# Reviewing a minibinder for a Stratiformator vulcanicus JAB domain protein

The target is a JAB domain-containing protein from Stratiformator vulcanicus, possibly one domain of it: MLRFTPYAWAKLLFLREAVDVEVSGFGITPADDPLCVEDIVLVPQTGETAFTSMDDVGVADFFDEQVELGRSPAEFARVWIHTHPGRSPTPSGVDEQTFDRCFGRADWAVMFILAENERCYGRLRFGHEPGFSLDLGADVTFDHPFEGTDHESWQAELDANLTVLEPQTVCGPDLVDRDEFFDE

The starting minibinder has 70 residues: MLEIEPDKDDNVIEILVDPYGGPPRVYNLEKLDKIDPKYLFEAAEKFKGKDEVEVEVEDGIKIRIRKVKE

A model of the two together, with the target as the first chain:
């Protein structure tokens, strides 16, 4: 099982519900409990309904920040969490390529996906020569200290990091005029 | 698919690794939910470059990782 603190699980549920596009983040885990997600941290990214693309500079800045906090890579760079806005948590070919390219050199890594109605996919991969993978489910744990929910902070983080690609045909001259309430 | 003496002990979590990188066969995986995952990571680390490892866990549970042999 990939275990989440109540805070981290509530944050993941919030991220899944807050927008209709994919959102990616890194799971923060204790060094002595690598399958316990305590937080999910977003980096600058572009989100679409079928994929998400994290900004390479933003990822590098995030890693530098975690090192400045005294964390090792195992605590912040091994668990990839993202959302699917639809009902299927099954990784796409692009998800598989991203996982291999970005995490394939690590001794181990996790890909975890939350879809609609708490449907999830989780996979723990170990190394090479030959490597192997194990399926992971999700569970909530109370074994570690956790923070209470903070939707305002989570929304602010999402707003600061996520760029949603606009449909080419949707963009009117000025969207503000149409947002005030919509006719009712 | 040659089963080289699968251990049917309910207290052994066994992972049979395909030497060609295919999907593993896993027995009693659900028992991982009852133990500290650090033992799985210990077993995986010890398995590097070996054909078989076994790690004893609390409560009489063991983790065994083996390469499938021809």
């Amino acid at each position: 099982m990939l275990r989440f603190t109540p805070y981290a699980w509530a944050k993941l549920l919030f991220l899944r519900e807050a927008v209709d596009v994919e959102v990616s983040g890194f799971g923060i885990t204790p060094a002595d409990d690598p399958l316990c997600v305590e937080d999910i941290v977003l980096v600058p990214q572009t989100g679409e309904t079928a994929f998400t693309s994290m900004d390479d500079v933003g990822v590098a800045d995030f890693f530098d920040e975690q090192v400045e906090l005294g964390r090792s890579p195992a605590e912040f760079a091994r668990v990839w969490i993202h959302t699917h806005p639809g009902r299927s948590p099954t990784p796409s070919g692009v998800d598989e390529q991203t996982f291999d390219r970005c995490f394939g050199r690590a001794d181990w890594a996790v890909m975890f996906i939350l879809a609609e109605n708490e449907r999830c996919y989780g996979r723990l991969r170990f190394g090479h020569e030959p490597g192997f993978s194990l399926d992971l489910g999700a569970d909530v744990t109370f074994d570690h200290p956790f923070e209470g929910t903070d939707h305002e902070s989570w929304q602010a983080e999402l707003d600061a990091n996520l760029t949603v690609l606009e449909p080419q045909t949707v963009c009117g001259p000025d969207l503000v005029d149409r947002d005030e309430f919509f006719d009712e | 698919m040659l089963e080289i003496e699968p251990d049917k002990d309910d207290n052994v979590i066994e992972i049979l690794v395909d030497p060609y990188g295919g999907p593993p066969r896993v027995y009693n995986l659900e028992k991982l939910d009852k133990i500290d995952p650090k033992y799985l990571f210990e077993a995986a680390e010890k398995f590097k470059g070996k054909d078989e490892v076994e790690v004893e866990v609390e409560d009489g549970i063991k983790i065994r990782i083996r390469k499938v042999k021809e």

The site is a largely hydrophobic patch formed by the target's strand residues Trp108, Leu124, Phe126, Phe132 and Leu134 and loop residues Pro34, Leu35 and Pro130. The binder covers it with Ile15 and Val17 from its first strand and Pro37, Leu40, Phe41 and Ala44 from its second helix.

All structures and effects on binding here are computed, not measured. Each design is made from and compared with the template, the best design so far.

## Design 1: Phe41→Asp and Ala44→Leu

When it comes to Phe41→Asp with Ala44→Leu, predicted binding gets much worse. In the template, Phe41 nestles among the target's Pro34, Leu35, Trp108, Leu124 and Phe126, while Ala44 rests against Phe126. The variant cannot be placed reliably. Burying a carboxylate among these groups is probably costly, though the larger leucine may also crowd the interface.

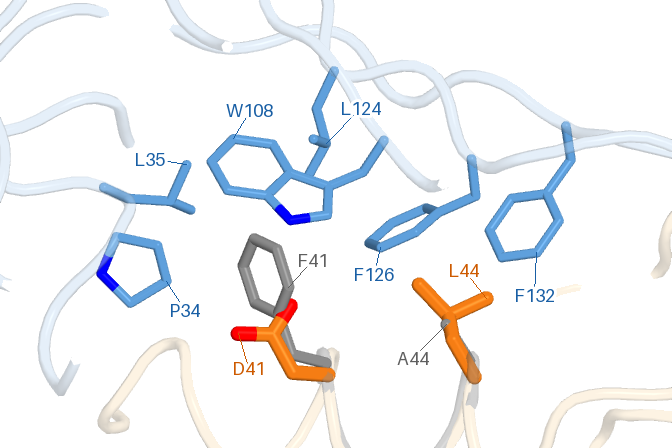
Phe41→Asp and Ala44→Leu laid onto the template's pose near the target's Trp108 and Phe126, with old side chains gray, new ones orange and target residues blue. Throughout, dashed lines are the polar contacts of just the one model drawn; some don't hold up in repeat predictions, and the text doesn't count them.

## Design 2: Phe41→Trp and Ala44→Met

With Phe41→Trp and Ala44→Met, the binder is predicted to bind less tightly. Its position on the target becomes uncertain. Both substitutions stay hydrophobic but add bulk beside the target's Phe126, so space may be limited, although either could be responsible.

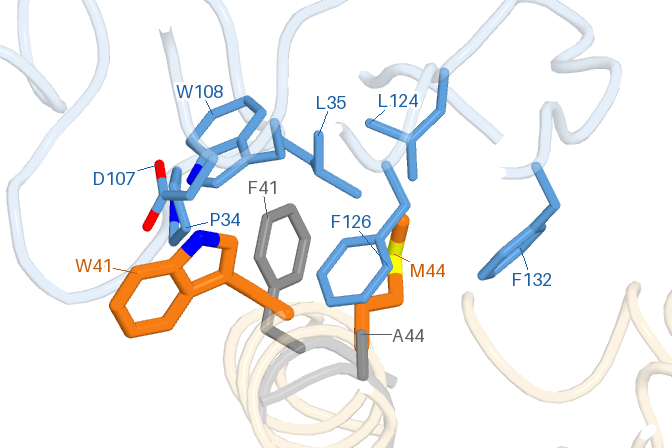
Phe41→Trp and Ala44→Met near the target's Leu35, Trp108 and Phe126.

## Design 3: Pro19→Leu and Pro37→Asp

Pro19→Leu with Pro37→Asp is worth a look because it hardly moves predicted binding. Leu19, like the loop proline it replaces, only grazes the target's Pro130. Asp37 keeps the contact with the target's Leu35 and forms a salt bridge to its Arg3, but also approaches the target's Asp33, so attraction and repulsion may cancel. The binder's Leu29 gains contact with the target's Leu134, while Phe41 loses Leu124. The template stays as it is.

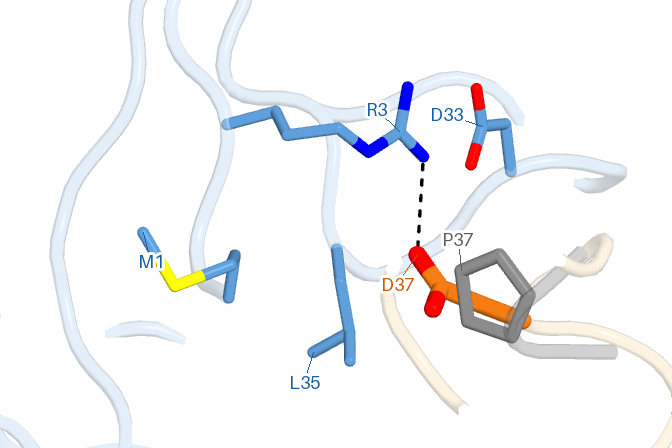
Pro37→Asp near the target's Arg3, Asp33 and Leu35.

## Design 4: Pro23→Gln

Our calculations indicate that Pro23→Gln is about neutral toward complex formation. Neither side chain makes a lasting contact with the target from this binder loop, and the substitution is not kept.

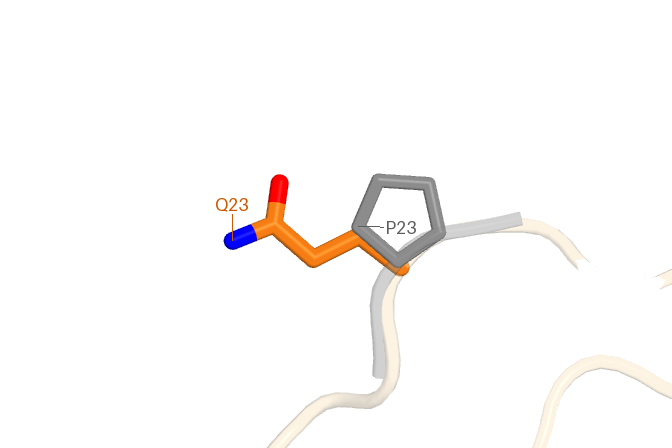
Pro23→Gln, with no target residue close enough to be drawn.

## Design 5: Leu40→Met and Phe41→Met

For Leu40→Met with Phe41→Met, the model expects binding to fall sharply. The template's Leu40 lies against the target's Phe126 and Leu134, next to the pocket holding Phe41. The variant has no dependable binding geometry. Flexible methionines may fill this surface less well than a branched chain and a flat ring, which suggests that hydrophobicity alone is insufficient.

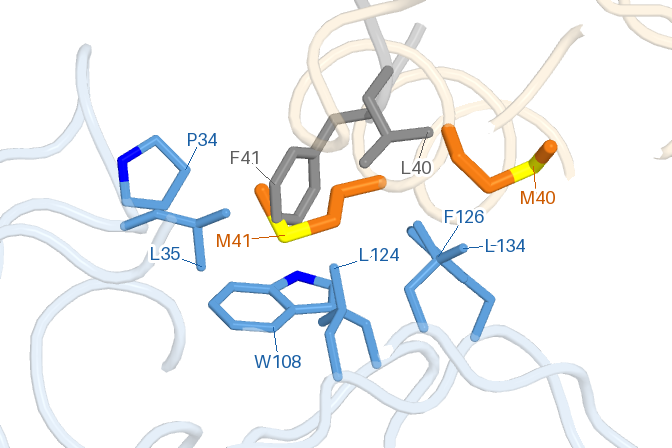
Leu40→Met and Phe41→Met near the target's Trp108, Phe126 and Leu134.

## Design 6: Leu40→Asn

In our computational screen, Leu40→Asn is predicted to weaken binding greatly. This substitution alone leaves the binder without a convincing placement. Asparagine is close to leucine in size, but its amide needs hydrogen-bond partners, which the side chains of the target's Phe126 and Leu134 are unlikely to supply.

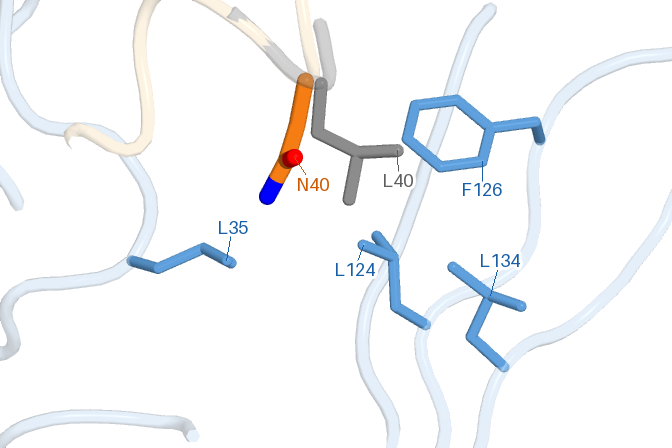
Leu40→Asn laid onto the template's pose near the target's Phe126 and Leu134.

## Design 7: Val17→Met and Phe41→Tyr

Turning to Val17→Met with Phe41→Tyr, predicted binding gets much worse. The template's Val17 sits against the target's Pro130 and Phe132, and the variant's contacts cannot be assigned with confidence. Methionine lengthens that side chain, while tyrosine brings a hydroxyl to a hydrophobic pocket. Either might disturb the fit.

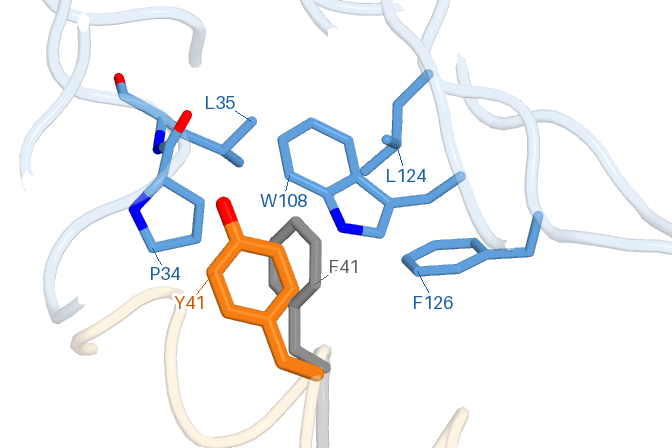
Phe41→Tyr laid onto the template's pose near the target's Leu35, Trp108 and Leu124.

## Design 8: Val17→Asp

With Val17→Asp, the binder is expected to bind less tightly. No trustworthy arrangement of the complex emerges. Aspartate puts a charge where valine covers the target's Pro130 and Phe132, and it suits a strand less well, so both the interface and the binder's fold may suffer.

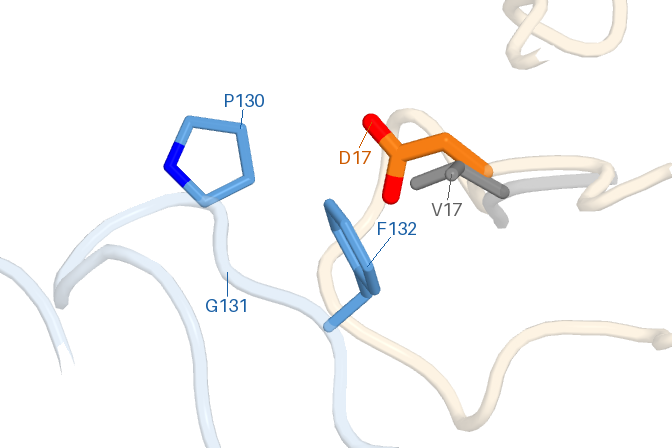
Val17→Asp near the target's Pro130, Gly131 and Phe132.

## Design 9: Phe41→Lys and Glu52→Tyr

Phe41→Lys with Glu52→Tyr deserves a look because it severely impairs modelled binding. Again the docking is uncertain. Glu52, on the binder's third strand, has no regular target contact in the template. The likelier cause is therefore the loss of the ring at position 41 and the arrival of a charge in its pocket.

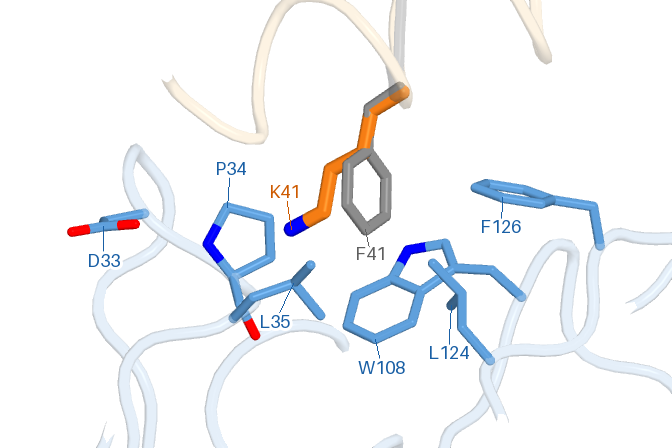
Phe41→Lys laid onto the template's pose near the target's Leu35, Trp108 and Phe126.

## Design 10: Leu40→Val

Our calculations indicate that Leu40→Val disfavors complex formation. Valine still meets the target's Phe126 but no longer reaches Leu134. The penalty is milder than with asparagine, suggesting that this position needs both nonpolar character and leucine's reach.

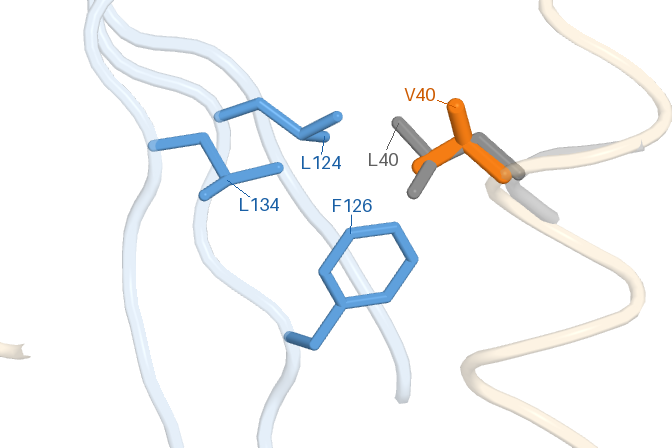
Leu40→Val near the target's Leu124, Phe126 and Leu134.

## Design 11: Pro37→Trp and Leu40→Ser

For Pro37→Trp with Leu40→Ser, the model expects a steep fall in binding. It finds no reliable fit. Serine is short and polar, combining the apparent drawbacks of valine and asparagine at position 40. A bulky tryptophan where proline meets the target's Leu35 may add to the loss.

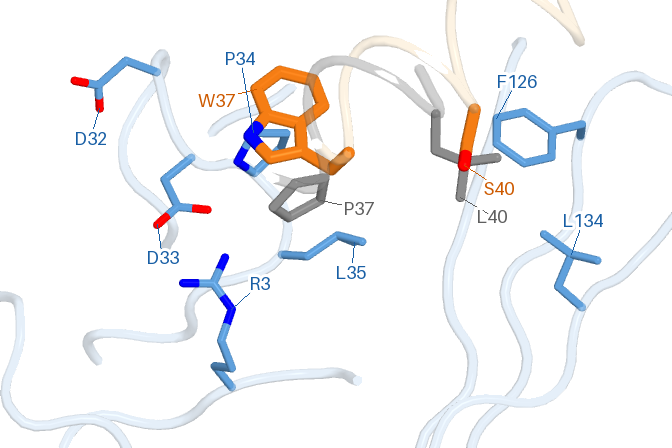
Pro37→Trp and Leu40→Ser near the target's Leu35, Phe126 and Leu134.

## Design 12: Asp18→Gly and Pro19→Glu

In our screen, Asp18→Gly with Pro19→Glu is predicted to leave binding essentially unchanged. Both loop positions only brush the target's Pro130, before and after. The binder's Val17 loses contact with the target's Pro130, and Phe41 with Leu124, without evident cost. The pair is not carried forward.

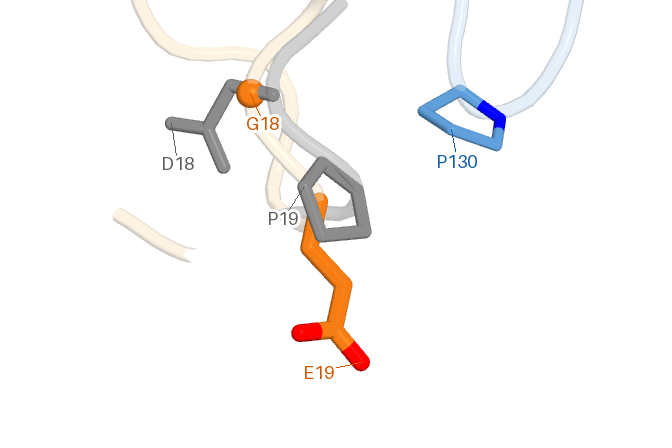
Asp18→Gly and Pro19→Glu near the target's Pro130.

## Design 13: Pro24→Ala

When it comes to Pro24→Ala, predicted binding gets better. The loop proline only skims the target's Phe132 and Ser133. Alanine settles against Phe132 and forms a backbone-to-backbone hydrogen bond with Ser133, and the binder's Gly22 gains one with Ser133 too. Proline lacks an amide hydrogen and restricts the backbone, so replacing it plausibly lets the loop pair with the target's strand. This design becomes the template.

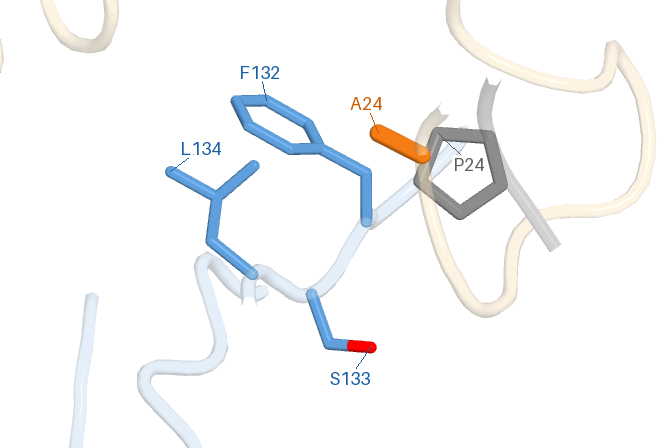
Pro24→Ala near the target's Phe132, Ser133 and Leu134.

## Design 14: Asp33→Ser and Ala44→Gly

With Asp33→Ser and Ala44→Gly, the binder is predicted to bind less tightly. The binder's Asp33, in its first helix, lies against the target's Met1 and hydrogen-bonds to its backbone, whereas serine hardly reaches it. Glycine gives up most of alanine's contact with the target's Phe126 and may loosen the helix. The binder's Lys48 trades the target's His128 for a salt bridge to Asp107, and Lys67 leaves the target's Pro130. The two substitutions' effects cannot be separated.

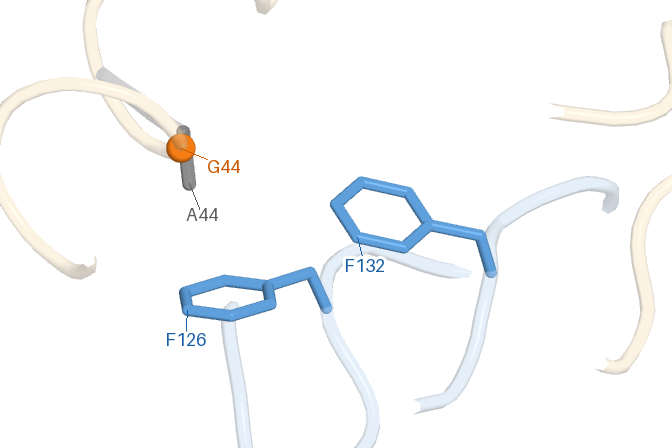
Ala44→Gly near the target's Phe126 and Phe132.

## Design 15: Leu29→Lys and Asp36→Pro

Leu29→Lys with Asp36→Pro merits a look because it improves predicted binding. The template's Leu29, in the first helix, has no persistent target contact, but lysine's long side chain hydrogen-bonds to the backbone of the target's Asp135. Position 36 stays clear of the target, though proline could stiffen the loop before the second helix. Either may contribute, and both join the template.

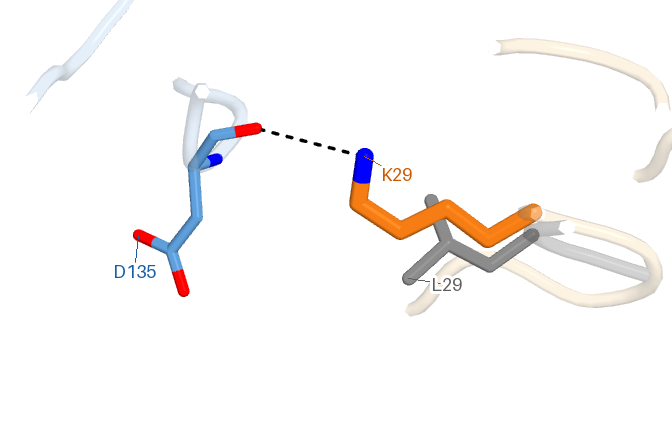
Leu29→Lys near the target's Asp135.

## Design 16: Lys29→Ser and Phe41→Tyr

Our calculations indicate that Lys29→Ser with Phe41→Tyr strongly disfavors complex formation. Serine loses the hydrogen bond to the target's Asp135, and tyrosine stays in the pocket but misses the target's Leu124. The binder's Ala44 gains contact with the target's Phe132, while Val17 loses Pro130, Ala24 loses Phe132, and Gly22 loses its bond to Ser133. These scattered changes suggest a shifted binder. Tyr41 also appears in design 7, which makes it suspect, but it is not tested alone in either.

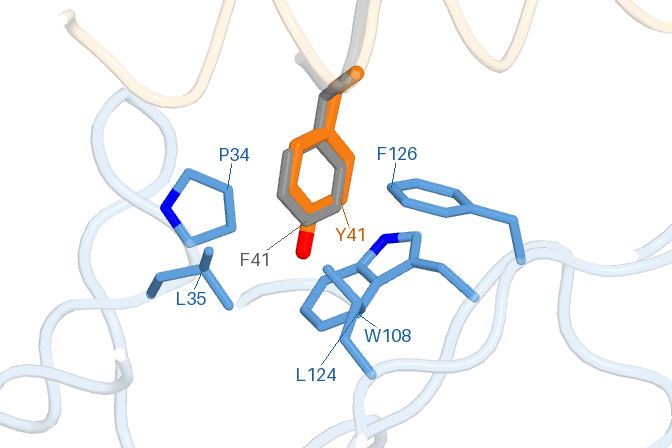
Phe41→Tyr near the target's Leu35, Trp108, Leu124 and Phe126.

## Design 17: Gly49→Ala

For Gly49→Ala, the model expects binding to hold. Neither residue engages the target consistently from this loop, and the binder's Val17 again lets go of the target's Pro130 without a clear penalty. The template keeps glycine.

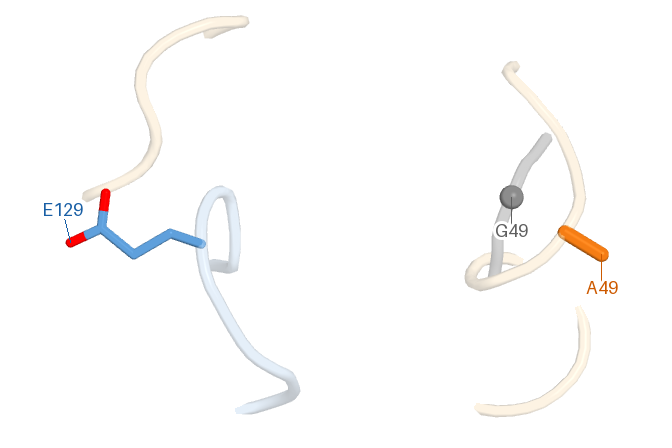
Gly49→Ala near the target's Glu129.

## Design 18: Leu16→Phe and Pro23→Gln

In our screen, Leu16→Phe with Pro23→Gln is predicted to strengthen binding. Position 16, on the first strand, makes no sustained target contact with either side chain. Pro23 only grazes the target's Ser133, whereas glutamine hydrogen-bonds to the target's Asp135. The same glutamine is neutral in design 4, so the loop pairing that comes with Ala24 may now bring it within reach. An indirect effect of Phe16 remains possible, and both substitutions are kept.

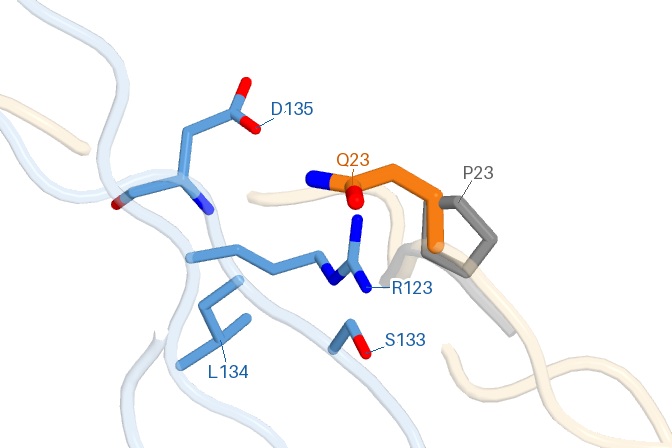
Pro23→Gln near the target's Arg123, Ser133 and Asp135.

## The final design

Design 18 is the best overall: MLEIEPDKDDNVIEIFVDPYGGQARVYNKEKLDKIPPKYLFEAAEKFKGKDEVEVEVEDGIKIRIRKVKE

It carries Leu16→Phe, Pro23→Gln, Pro24→Ala, Leu29→Lys and Asp36→Pro. Its interface is modelled with confidence, and its predicted binding is far better than that of the starting design.

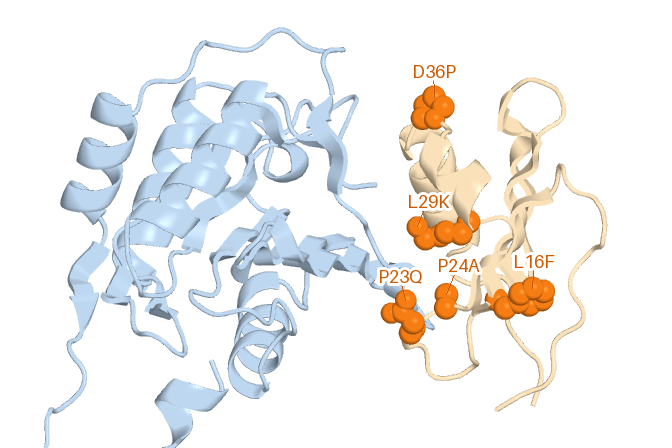
The final complex, with the target pale blue, the binder pale orange and the side chains that differ from the start as orange spheres.

## What this target wants from a binder

The predictions favor a closely fitted hydrophobic core. The binder's Leu40 spans the target's Phe126 and Leu134, and Phe41 fills the pocket lined by Pro34, Leu35, Trp108, Leu124 and Phe126. Every design altering either is predicted to bind worse, although position 41 is only changed in pairs. The binder's Val17, with the untested Ile15 and Phe47, covers the target's Phe132. Alanine looks the safest choice at position 44, also on evidence from pairs.

Around this core, the predictions favor hydrogen bonds along the target's strand from Ser133 to Asp135. The best-supported gain is alanine in place of proline at binder position 24, with backbone pairing from Gly22 and Ala24. The long polar side chains of Gln23 and Lys29 reach the target's Asp135, though each arrives with a second substitution. The binder's Asp33 is worth retaining for its bond to the target's Met1.

The predictions argue against charge at binder positions 17 and 41, a shorter or polar residue at 40, and added bulk at 41 and 44 together. The substitutions tried at 18, 19 and 49, and aspartate at 37 despite its salt bridge, offer no predicted gain.